# Nanobody mutants against a bacterial protein-glutamate methylesterase

The target is a bacterial protein-glutamate methylesterase.

Target sequence: MSELPLPELAARPIEAIVIGASAGGVEALSEILPALRRGAAVATMVVLHLPRERPSLLAQIFADRCRQPVVEAQDKEPAQAGVIHFAPPDYHLLVDRSEDGPILAMSNDELVNYSRPAIDVLFESAADVYGPRLLGILLTGGNHDGAAGMQAIARAGGVTVVQSPQQAQVPYMPAQALAMGNIDYVLTLQQIADLLRTLGASGLAQEKERR

Starting nanobody: QVQLVESGGGLVQPGGSLRLSCVASGFPESSSLFIVEGWFRQAPGKEREGLSRIVFLDNDVTSYSDSVKGRFTISRDNAKNTVYLQMNSLKPEDTAVYYCARQNYDAGTFRNTTYWGQGTQVTVSS

The two are predicted to dock like this:
């Protein structure tokens, strides 16, 4: 157990988390998102594919289960530390630069990987903005969306995590990312939750353990 | 002793075919290990290039680089502990040393171990 780098991974200067999921994703996100601590110094952005026209109620559904505020992303709002932002239905969610730091942008451009929002769009834009300070997580799902985005995160020096395909309700999405290579970790949902529980703690821990 | 042994390389004319084999031996069996095997190549003076990977599942998942997509096919025979690379429509620019690699992901320990074969030469020349 001491050989695992969980403490080292938690000590990395991660400022943002991007998460993608499709089929089985509501259950997977319900296990991991509550692990994010209130006030943790990381911004979280989520693309969850839904198979049908869905009301934009994902934020409400997850708000009761999470310790952080959960919001539907709005165009030109900051990518806020300590907040979980869900991509709204039928818009791509992007991360962009602004004078005051990272900002969220929305686009109704063409479908990517037959999807809008597309996981690749979020992951690629976030990789460009956050570079090595980005953690990308790809969960259960039935298509290849997210695999190219994970490559972009890896090329930018970010950390790449997939849910174990042996655990995933639908393993194709994490397995496709693995097949493309450059994946740092294959984790169960509990291990991802354990990882998320420690992120951003450096802000809280630093204040308690004044240097 | 864990080992990956490539075979099937050699000299072939442009437009020809070769099938590479990667035989794995000595690897421990564990239900917590997740296995990805891949084929790579390195031409003199160039960086090593990833060509194809196969993710071991009940229904295997594969990926190909753009440089070989449509010409090369990765497959495996679990009973023989062997992964194959079928290479068709070979070109002079496919000349390189070809390596197989296995990446073992241990879901329980965060340990990822990569094992490399020693390589096999493929030369495409008229």
């Amino acid at each position: 157990m001491s050989e695992l780098p969980l403490p080292e991974l938690a000590a990395r200067p991660i400022e943002a988390i991007v998460i993608g999921a499709s089929a089985g994703g509501v259950e997977a996100l319900s296990e991991i998102l509550p692990a994010l601590r209130r006030g943790a110094a990381v911004a979280t952005m989520v693309v969850l594919h839904l198979p049908r026209e869905r009301p934009s109620l994902l934020a409400q559904i997850f708000a009761d289960r999470c310790r952080q505020p959960v919001v539907e992303a709005q165009d030109k709002e900051p990518a806020q530390a300590g907040v979980i932002h869900f991509a709204p239905p039928d818009y791509h969610l992007l991360v962009d630069r602004s004078e005051d730091g990272p900002i969220l942008a929305m686009s109704n451009d063409e479908l990517v990987n037959y999807s809008r929002p597309a996981i690749d769009v979020l992951f690629e834009s976030a990789a460009d903005v956050y570079g090595p300070r980005l953690l990308g997580i790809l969960l259960t799902g039935g298509n290849h969306d997210g695999a190219a985005g994970m490559q972009a995160i890896a090329r930018a020096g970010g950390v790449t995590v997939v849910q174990s395909p042996q655990q995933a309700q639908v393993p194709y999405m994490p397995a496709q990312a693995l097949a493309m290579g450059n994946i740092d970790y294959v984790l169960t949902l509990q291990q991802i939750a354990d990882l998320l529980r420690t992120l951003g703690a450096s802000g809280l821990a630093q204040e308690k353990e004044r240097r | 002793q864990v080992q990956l042994v490539e075979s099937g390389g050699g000299l072939v004319q442009p437009g020809g075919s070769l099938r590479l084999s990667c035989v794995a031996s000595g690897f421990p069996e564990s239900s917590s290990l997740f296995i990805v095997e891949g084929w790579f190549r390195q031409a003199p003076g160039k960086e090593r290039e990833g060509l194809s990977r196969i993710v071991f599942l009940d229904n295997d998942v594969t990926s190909y680089s753009d440089s070989v997509k449509g010409r090369f096919t990765i497959s495996r025979d679990n009973a023989k502990n062997t992964v194959y690379l079928q290479m068709n429509s070979l070109k002079p620019e496919d000349t390189a040393v070809y390596y197989c690699a296995r990446q073992n992901y241990d879901a329980g320990t965060f340990r990822n171990t990569t094992y490399w074969g020693q390589g096999t030469q493929v030369t495409v020349s008229s």

Every structure and outcome here is a computed prediction, with no binding measurement behind it.

## 1. F110Y

Q: What does F110Y do by adding a hydroxyl to a ring in the nanobody's CDR3?

A: The modelled interaction gets much stronger, and this mutant becomes the incumbent, the design that further mutations build on. F110 lies against target L4, P5, L6, Y185, L187 and Q191, and tyrosine keeps all but L4 and Y185. No new hydrogen bond appears, so the contacts leave the gain unexplained.

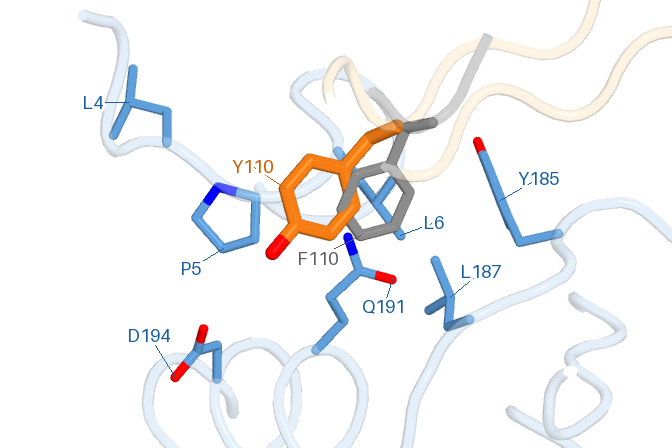
F110Y, with the old side chain gray, the new one orange, and target residues including P5, L6, L187 and Q191 blue. Here and below, any dashes link polar atoms that lie close in one sampled model; the text follows the consensus of the predictions, so the two can differ.

## 2. Y110V

Q: How does Y110V, which trades that ring for a small hydrophobic branch, compare?

A: It ranks far lower. Valine meets only target Y185, giving up P5, L6, L187 and Q191, and binder Y105 loses its own contact with Y185. In this design, valine seems a poor fit for the patch that tyrosine covers.

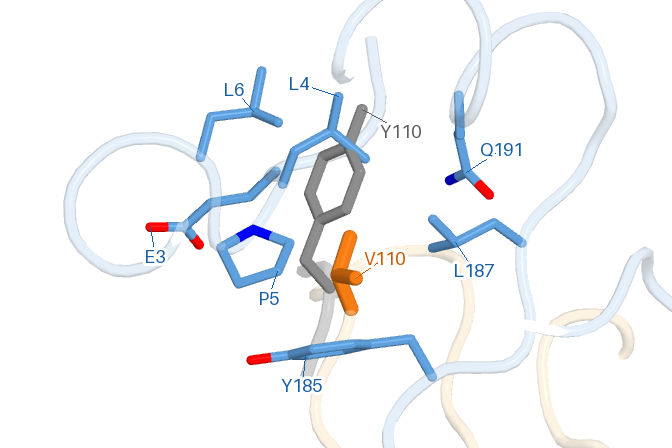
Y110V beside target P5, L6, Y185, L187 and Q191.

## 3. N112S

Q: What happens when N112S shortens a polar side chain in CDR3?

A: The mutation is predicted to be deleterious. N112 hydrogen-bonds to the backbone of target D184, whereas serine, perhaps too short, finds no lasting partner. Binder Y105 also loses its hydrogen bond to the target's I183 backbone and its contact with Y185.

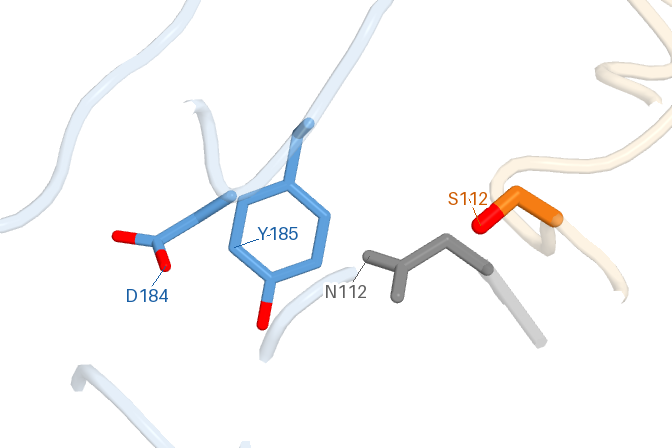
N112S near target D184 and Y185.

## 4. R53V

Q: In CDR2, what comes of replacing a long, charged side chain through R53V?

A: The modelled interaction gets much weaker. The incumbent's R53 rests against target A179 and G181, where a helix gives way to a loop. The mutant cannot be placed reliably on the target, so no explanation can be drawn from its contacts.

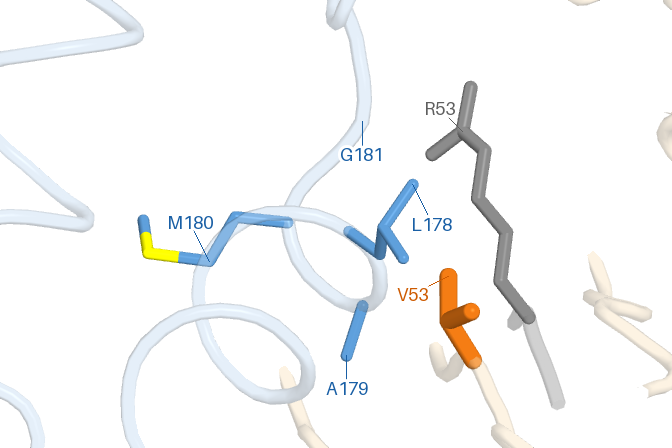
R53V with target L178, A179, M180 and G181.

## 5. R53M

Q: And R53M, which removes the charge but keeps much of the length?

A: This mutant also ranks far lower. Methionine retains target A179 but not G181. The hydrogen bonds from binder A107 to target Q191 and from binder N112 to target D184 disappear, although binder R111 gains a salt bridge with target E8. Length alone apparently cannot replace arginine's polar tip.

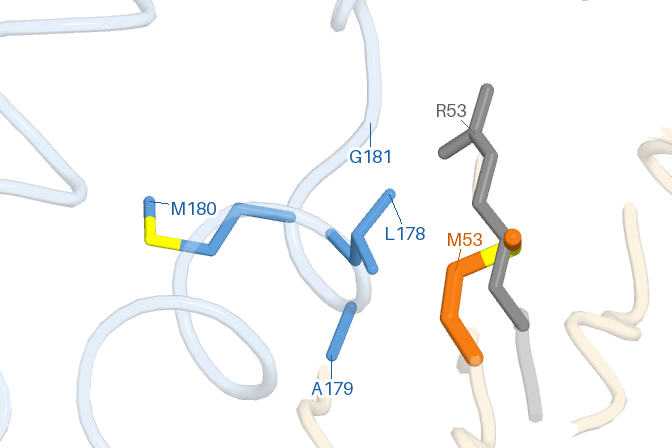
R53M alongside target residues L178 to G181.

## 6. Y110S

Q: How does CDR3 fare with Y110S, a hydroxyl without the ring?

A: The modelled interaction gets weaker. Serine only grazes target P5, where tyrosine also reaches L6, L187 and Q191. The losses spread: binder F34 leaves target V186, binder Y105 leaves target Y185, and binder N112 no longer bonds to the target's D184 backbone.

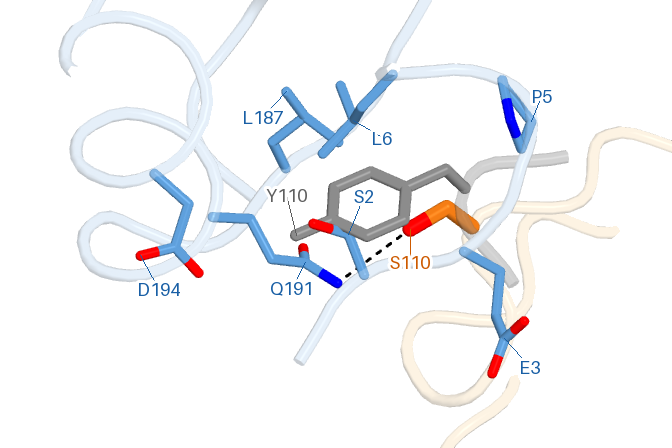
Y110S among target P5, L6, L187 and Q191.

## 7. Y110T

Q: What about Y110T, which offers both a hydroxyl and a methyl group?

A: It is predicted to be strongly deleterious. Threonine keeps target L6 and L187 but misses P5 and Q191, while binder F34 and Y105 again part from target V186 and Y185, respectively. The contacts do not explain why it costs more than serine, which touches less.

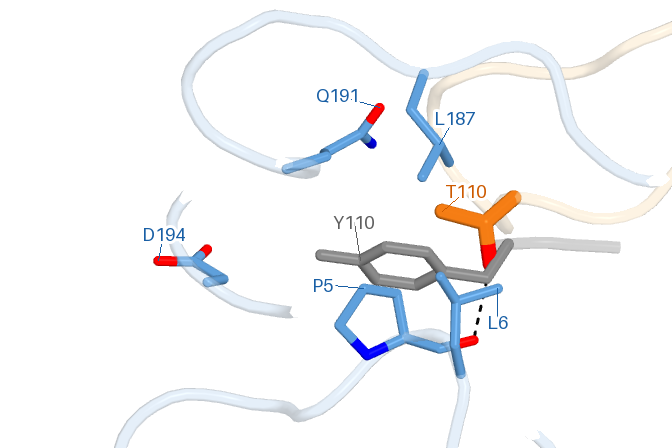
Y110T with target P5, L6, L187, Q191 and D194.

## 8. L33I

Q: Does moving a side-chain branch in CDR1, through L33I, matter?

A: The mutant ranks higher and becomes the incumbent, carrying L33I along with F110Y. Leucine and isoleucine both merely brush target Q166, so direct contact does not account for the gain. Branching nearer the backbone might favor a useful loop shape.

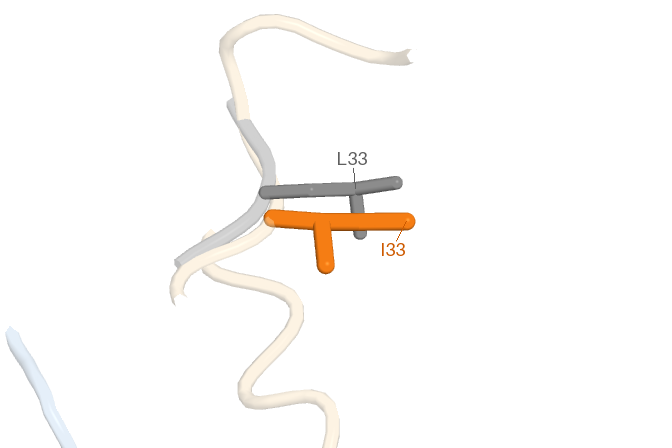
L33I, with no target residue close enough to be drawn.

## 9. N112Y

Q: What follows when N112Y brings another aromatic ring into CDR3?

A: The mutation is predicted to be neutral and is not kept. In this incumbent, N112 only skims target I183 and D184, while tyrosine settles against D184. Binder R111 gains a salt bridge to target E8 and binder Y105 loses target Y185, changes that may offset each other.

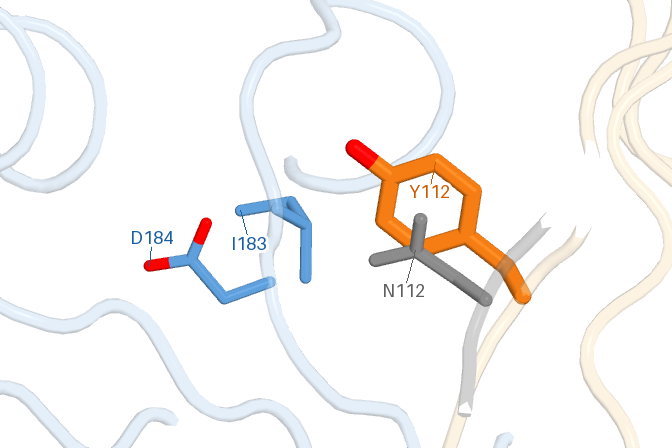
N112Y next to target I183 and D184.

## 10. Y110T

Q: With I33 now in the binder, how does Y110T fare?

A: It ranks far lower again. Tyrosine here touches target L6, L187 and Q191, whereas threonine touches P5 and L187, and binder Y105 loses target Y185. In this background, the ring's reach still appears to matter.

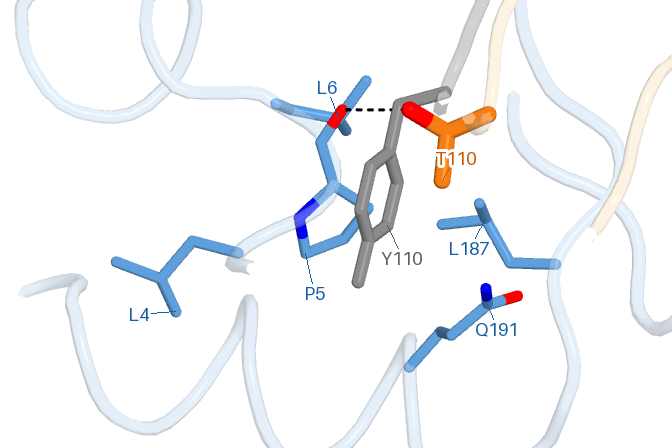
Y110T beside target L4, P5, L6, L187 and Q191.

## 11. F34V

Q: What is the effect of F34V, which shrinks a hydrophobic side chain in CDR1?

A: The modelled interaction gets stronger, and F34V joins the incumbent. Valine gives up target L178 but keeps P165, Q166 and V186, and the backbone of binder I33 gains a hydrogen bond to Q166. Removing the bulky ring plausibly lets the two loops sit closer.

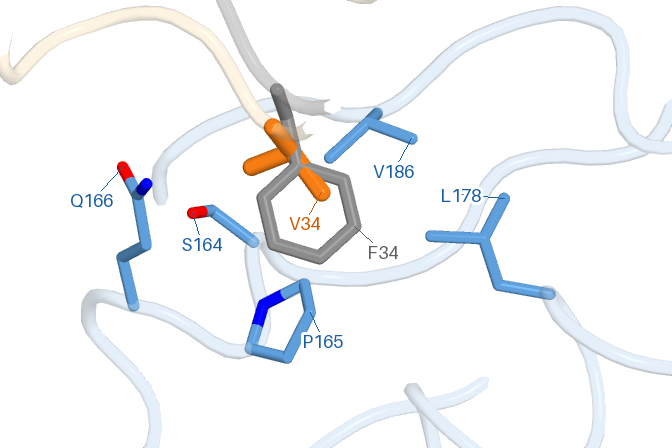
F34V with target P165, Q166, L178 and V186.

## 12. R53Y

Q: How does R53Y, a large polar ring in place of the CDR2 arginine, compare?

A: It is predicted to be strongly deleterious. Here R53 lies along target A179, M180 and G181 and hydrogen-bonds to the M180 backbone. Tyrosine retains only A179, the nanobody shifts, and binder S63 loses target M180. Helix ends often expose backbone carbonyls, which probably suit arginine's long, flexible, positively charged side chain.

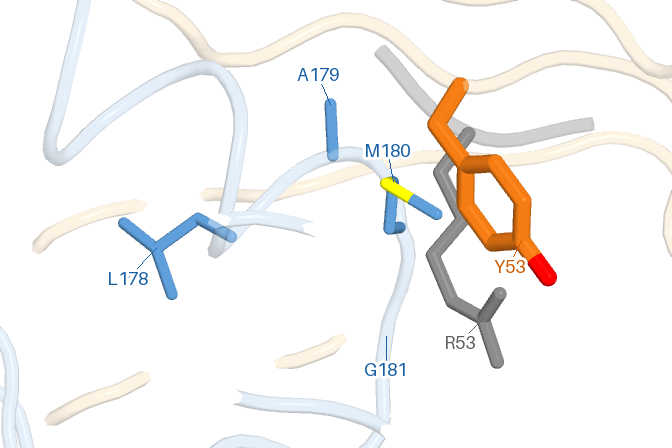
R53Y near target L178, A179, M180 and G181.

## 13. Y110T

Q: What does Y110T do in a binder carrying both I33 and V34?

A: This time it ranks about level, and the incumbent keeps Y110. Threonine drops target L6 and Q191, retains P5 and L187, and hydrogen-bonds to the P5 backbone. That bond, absent from the earlier threonine mutants, may compensate for the missing ring. A mutation's predicted cost can depend on the rest of the binder.

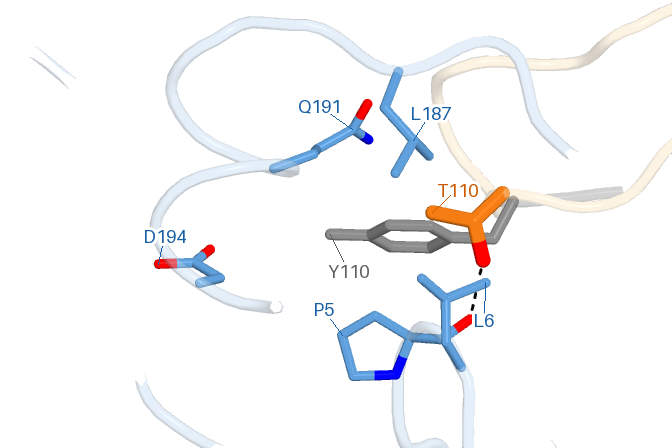
Y110T among target P5, L6, L187, Q191 and D194.

## 14. V55I

Q: What happens when V55I adds a single carbon in CDR2?

A: The modelled interaction gets much weaker. Either side chain sits against target L178 and A179, but with isoleucine, binder R53 loses target G181. Space against this helix may be so tight that extra bulk disturbs the nearby arginine.

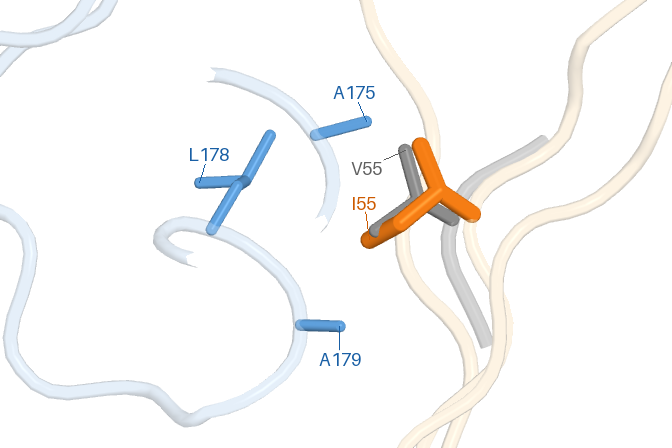
V55I beside target A175, L178 and A179.

## 15. A107V

Q: Does enlarging a CDR3 side chain with A107V change the ranking?

A: The mutation is predicted to be neutral, so A107 stays. The hydrogen bond to target Q191 survives, as expected for one made by the binder's backbone. Valine adds a contact with target V186, without evident benefit.

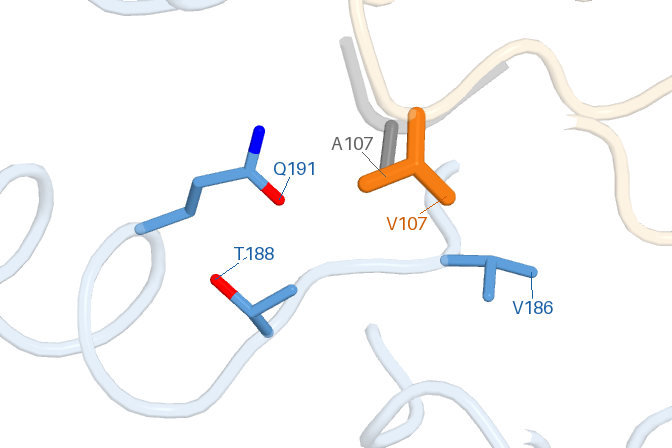
A107V with target V186, T188 and Q191.

## 16. V61L

Q: How does V61L, a longer hydrophobic side chain in CDR2, perform?

A: It ranks lower than the incumbent. Leucine meets the same target helix residues as valine: Y172, A175 and Q176. Binder Y105 gains contact with target I183, but binder S63 loses target M180, suggesting that the added length alters how the nanobody sits on the helix.

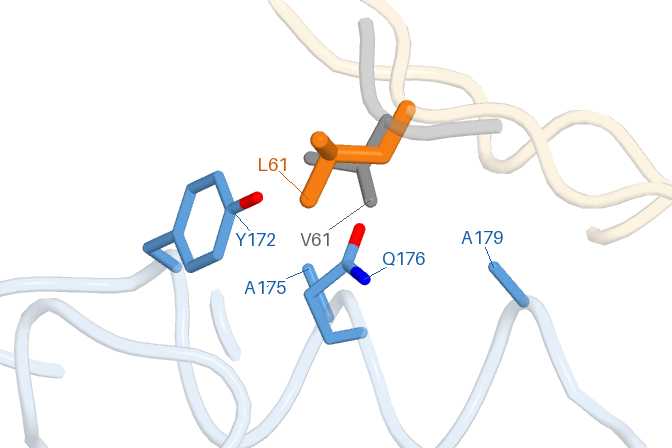
V61L alongside target Y172, A175, Q176 and A179.

## 17. N112R

Q: What comes of introducing a positive charge into CDR3 with N112R?

A: The modelled interaction is essentially unchanged, and N112 is retained. The hydrogen bond moves from the backbone of target D184 to that of I183, with no salt bridge to D184. Taken with serine and tyrosine, this suggests that reaching the target loop matters more than the particular chemistry.

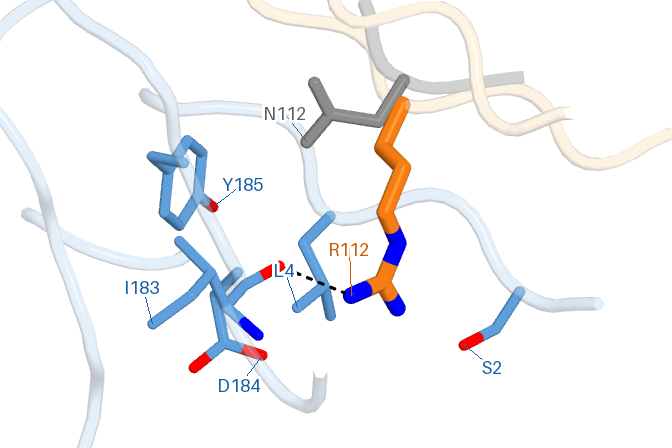
N112R near target I183, D184 and Y185.

## 18. S31G

Q: What does removing a CDR1 side chain through S31G do?

A: The mutant ranks far lower and is set aside. Serine makes only glancing contact with target Q166, and glycine has no consistent partner. Yet binder V34 loses target V186, and binder Y105 loses its hydrogen bond to the target's I183 backbone. Glycine's flexibility may loosen a loop that helps position them.

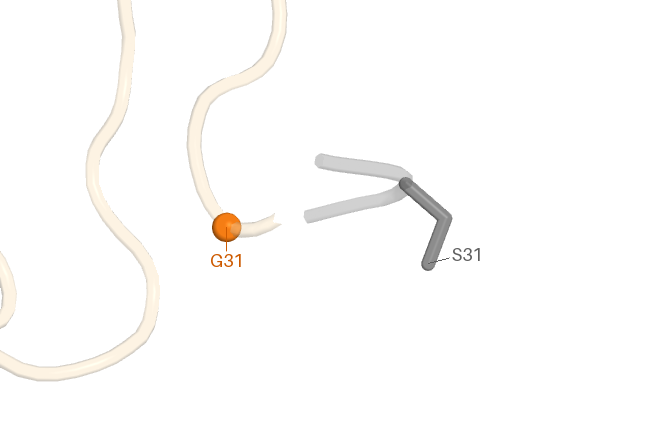
S31G, with the old binder laid onto the new pose and no target residue close enough to be drawn.

## The resulting design

The best design overall comes from mutant 11. It combines L33I, F34V and F110Y, ranks far higher than the start, and has a confidently predicted interface.

Final nanobody: QVQLVESGGGLVQPGGSLRLSCVASGFPESSSIVIVEGWFRQAPGKEREGLSRIVFLDNDVTSYSDSVKGRFTISRDNAKNTVYLQMNSLKPEDTAVYYCARQNYDAGTYRNTTYWGQGTQVTVSS

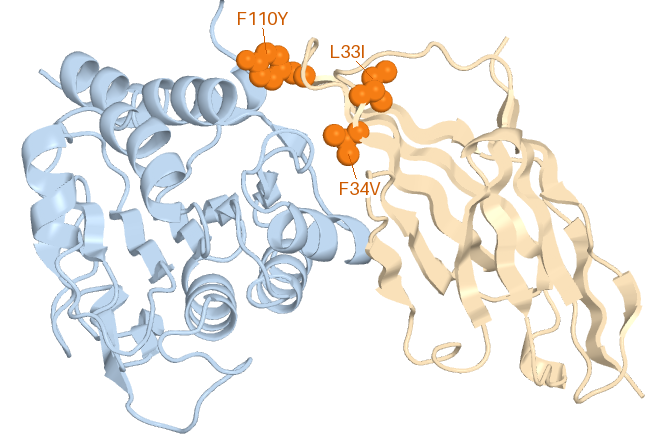
The whole final complex, with the target pale blue, the binder pale orange, and side chains that differ from the start as orange spheres.

## What this target wants from a binder

Along the target helix from Y172 to M180, the predictions favor compact hydrophobic side chains, namely binder V55 and V61, with R53 donating a hydrogen bond to the backbone at the helix end. Binder V36 and S63 also line this helix but are untested.

At the target's P165 and Q166 loop, they favor the branched binder residues I33 and V34, which combine a backbone hydrogen bond with close packing.

In CDR3, they favor Y110 across target P5, L6, L187 and Q191, although threonine matches it once V34 is present. Binder Y105, also untested, lies against target L178 and V186 and bonds to the I183 backbone. Binder position 107 bonds through its backbone and accepts alanine or valine, while position 112 accepts asparagine, tyrosine or arginine, all able to reach target I183 or D184.

The predictions disfavor valine, methionine or tyrosine at binder position 53, extra bulk at 55 or 61, serine at 112, glycine at 31 and, in most backgrounds tried, a small side chain at 110.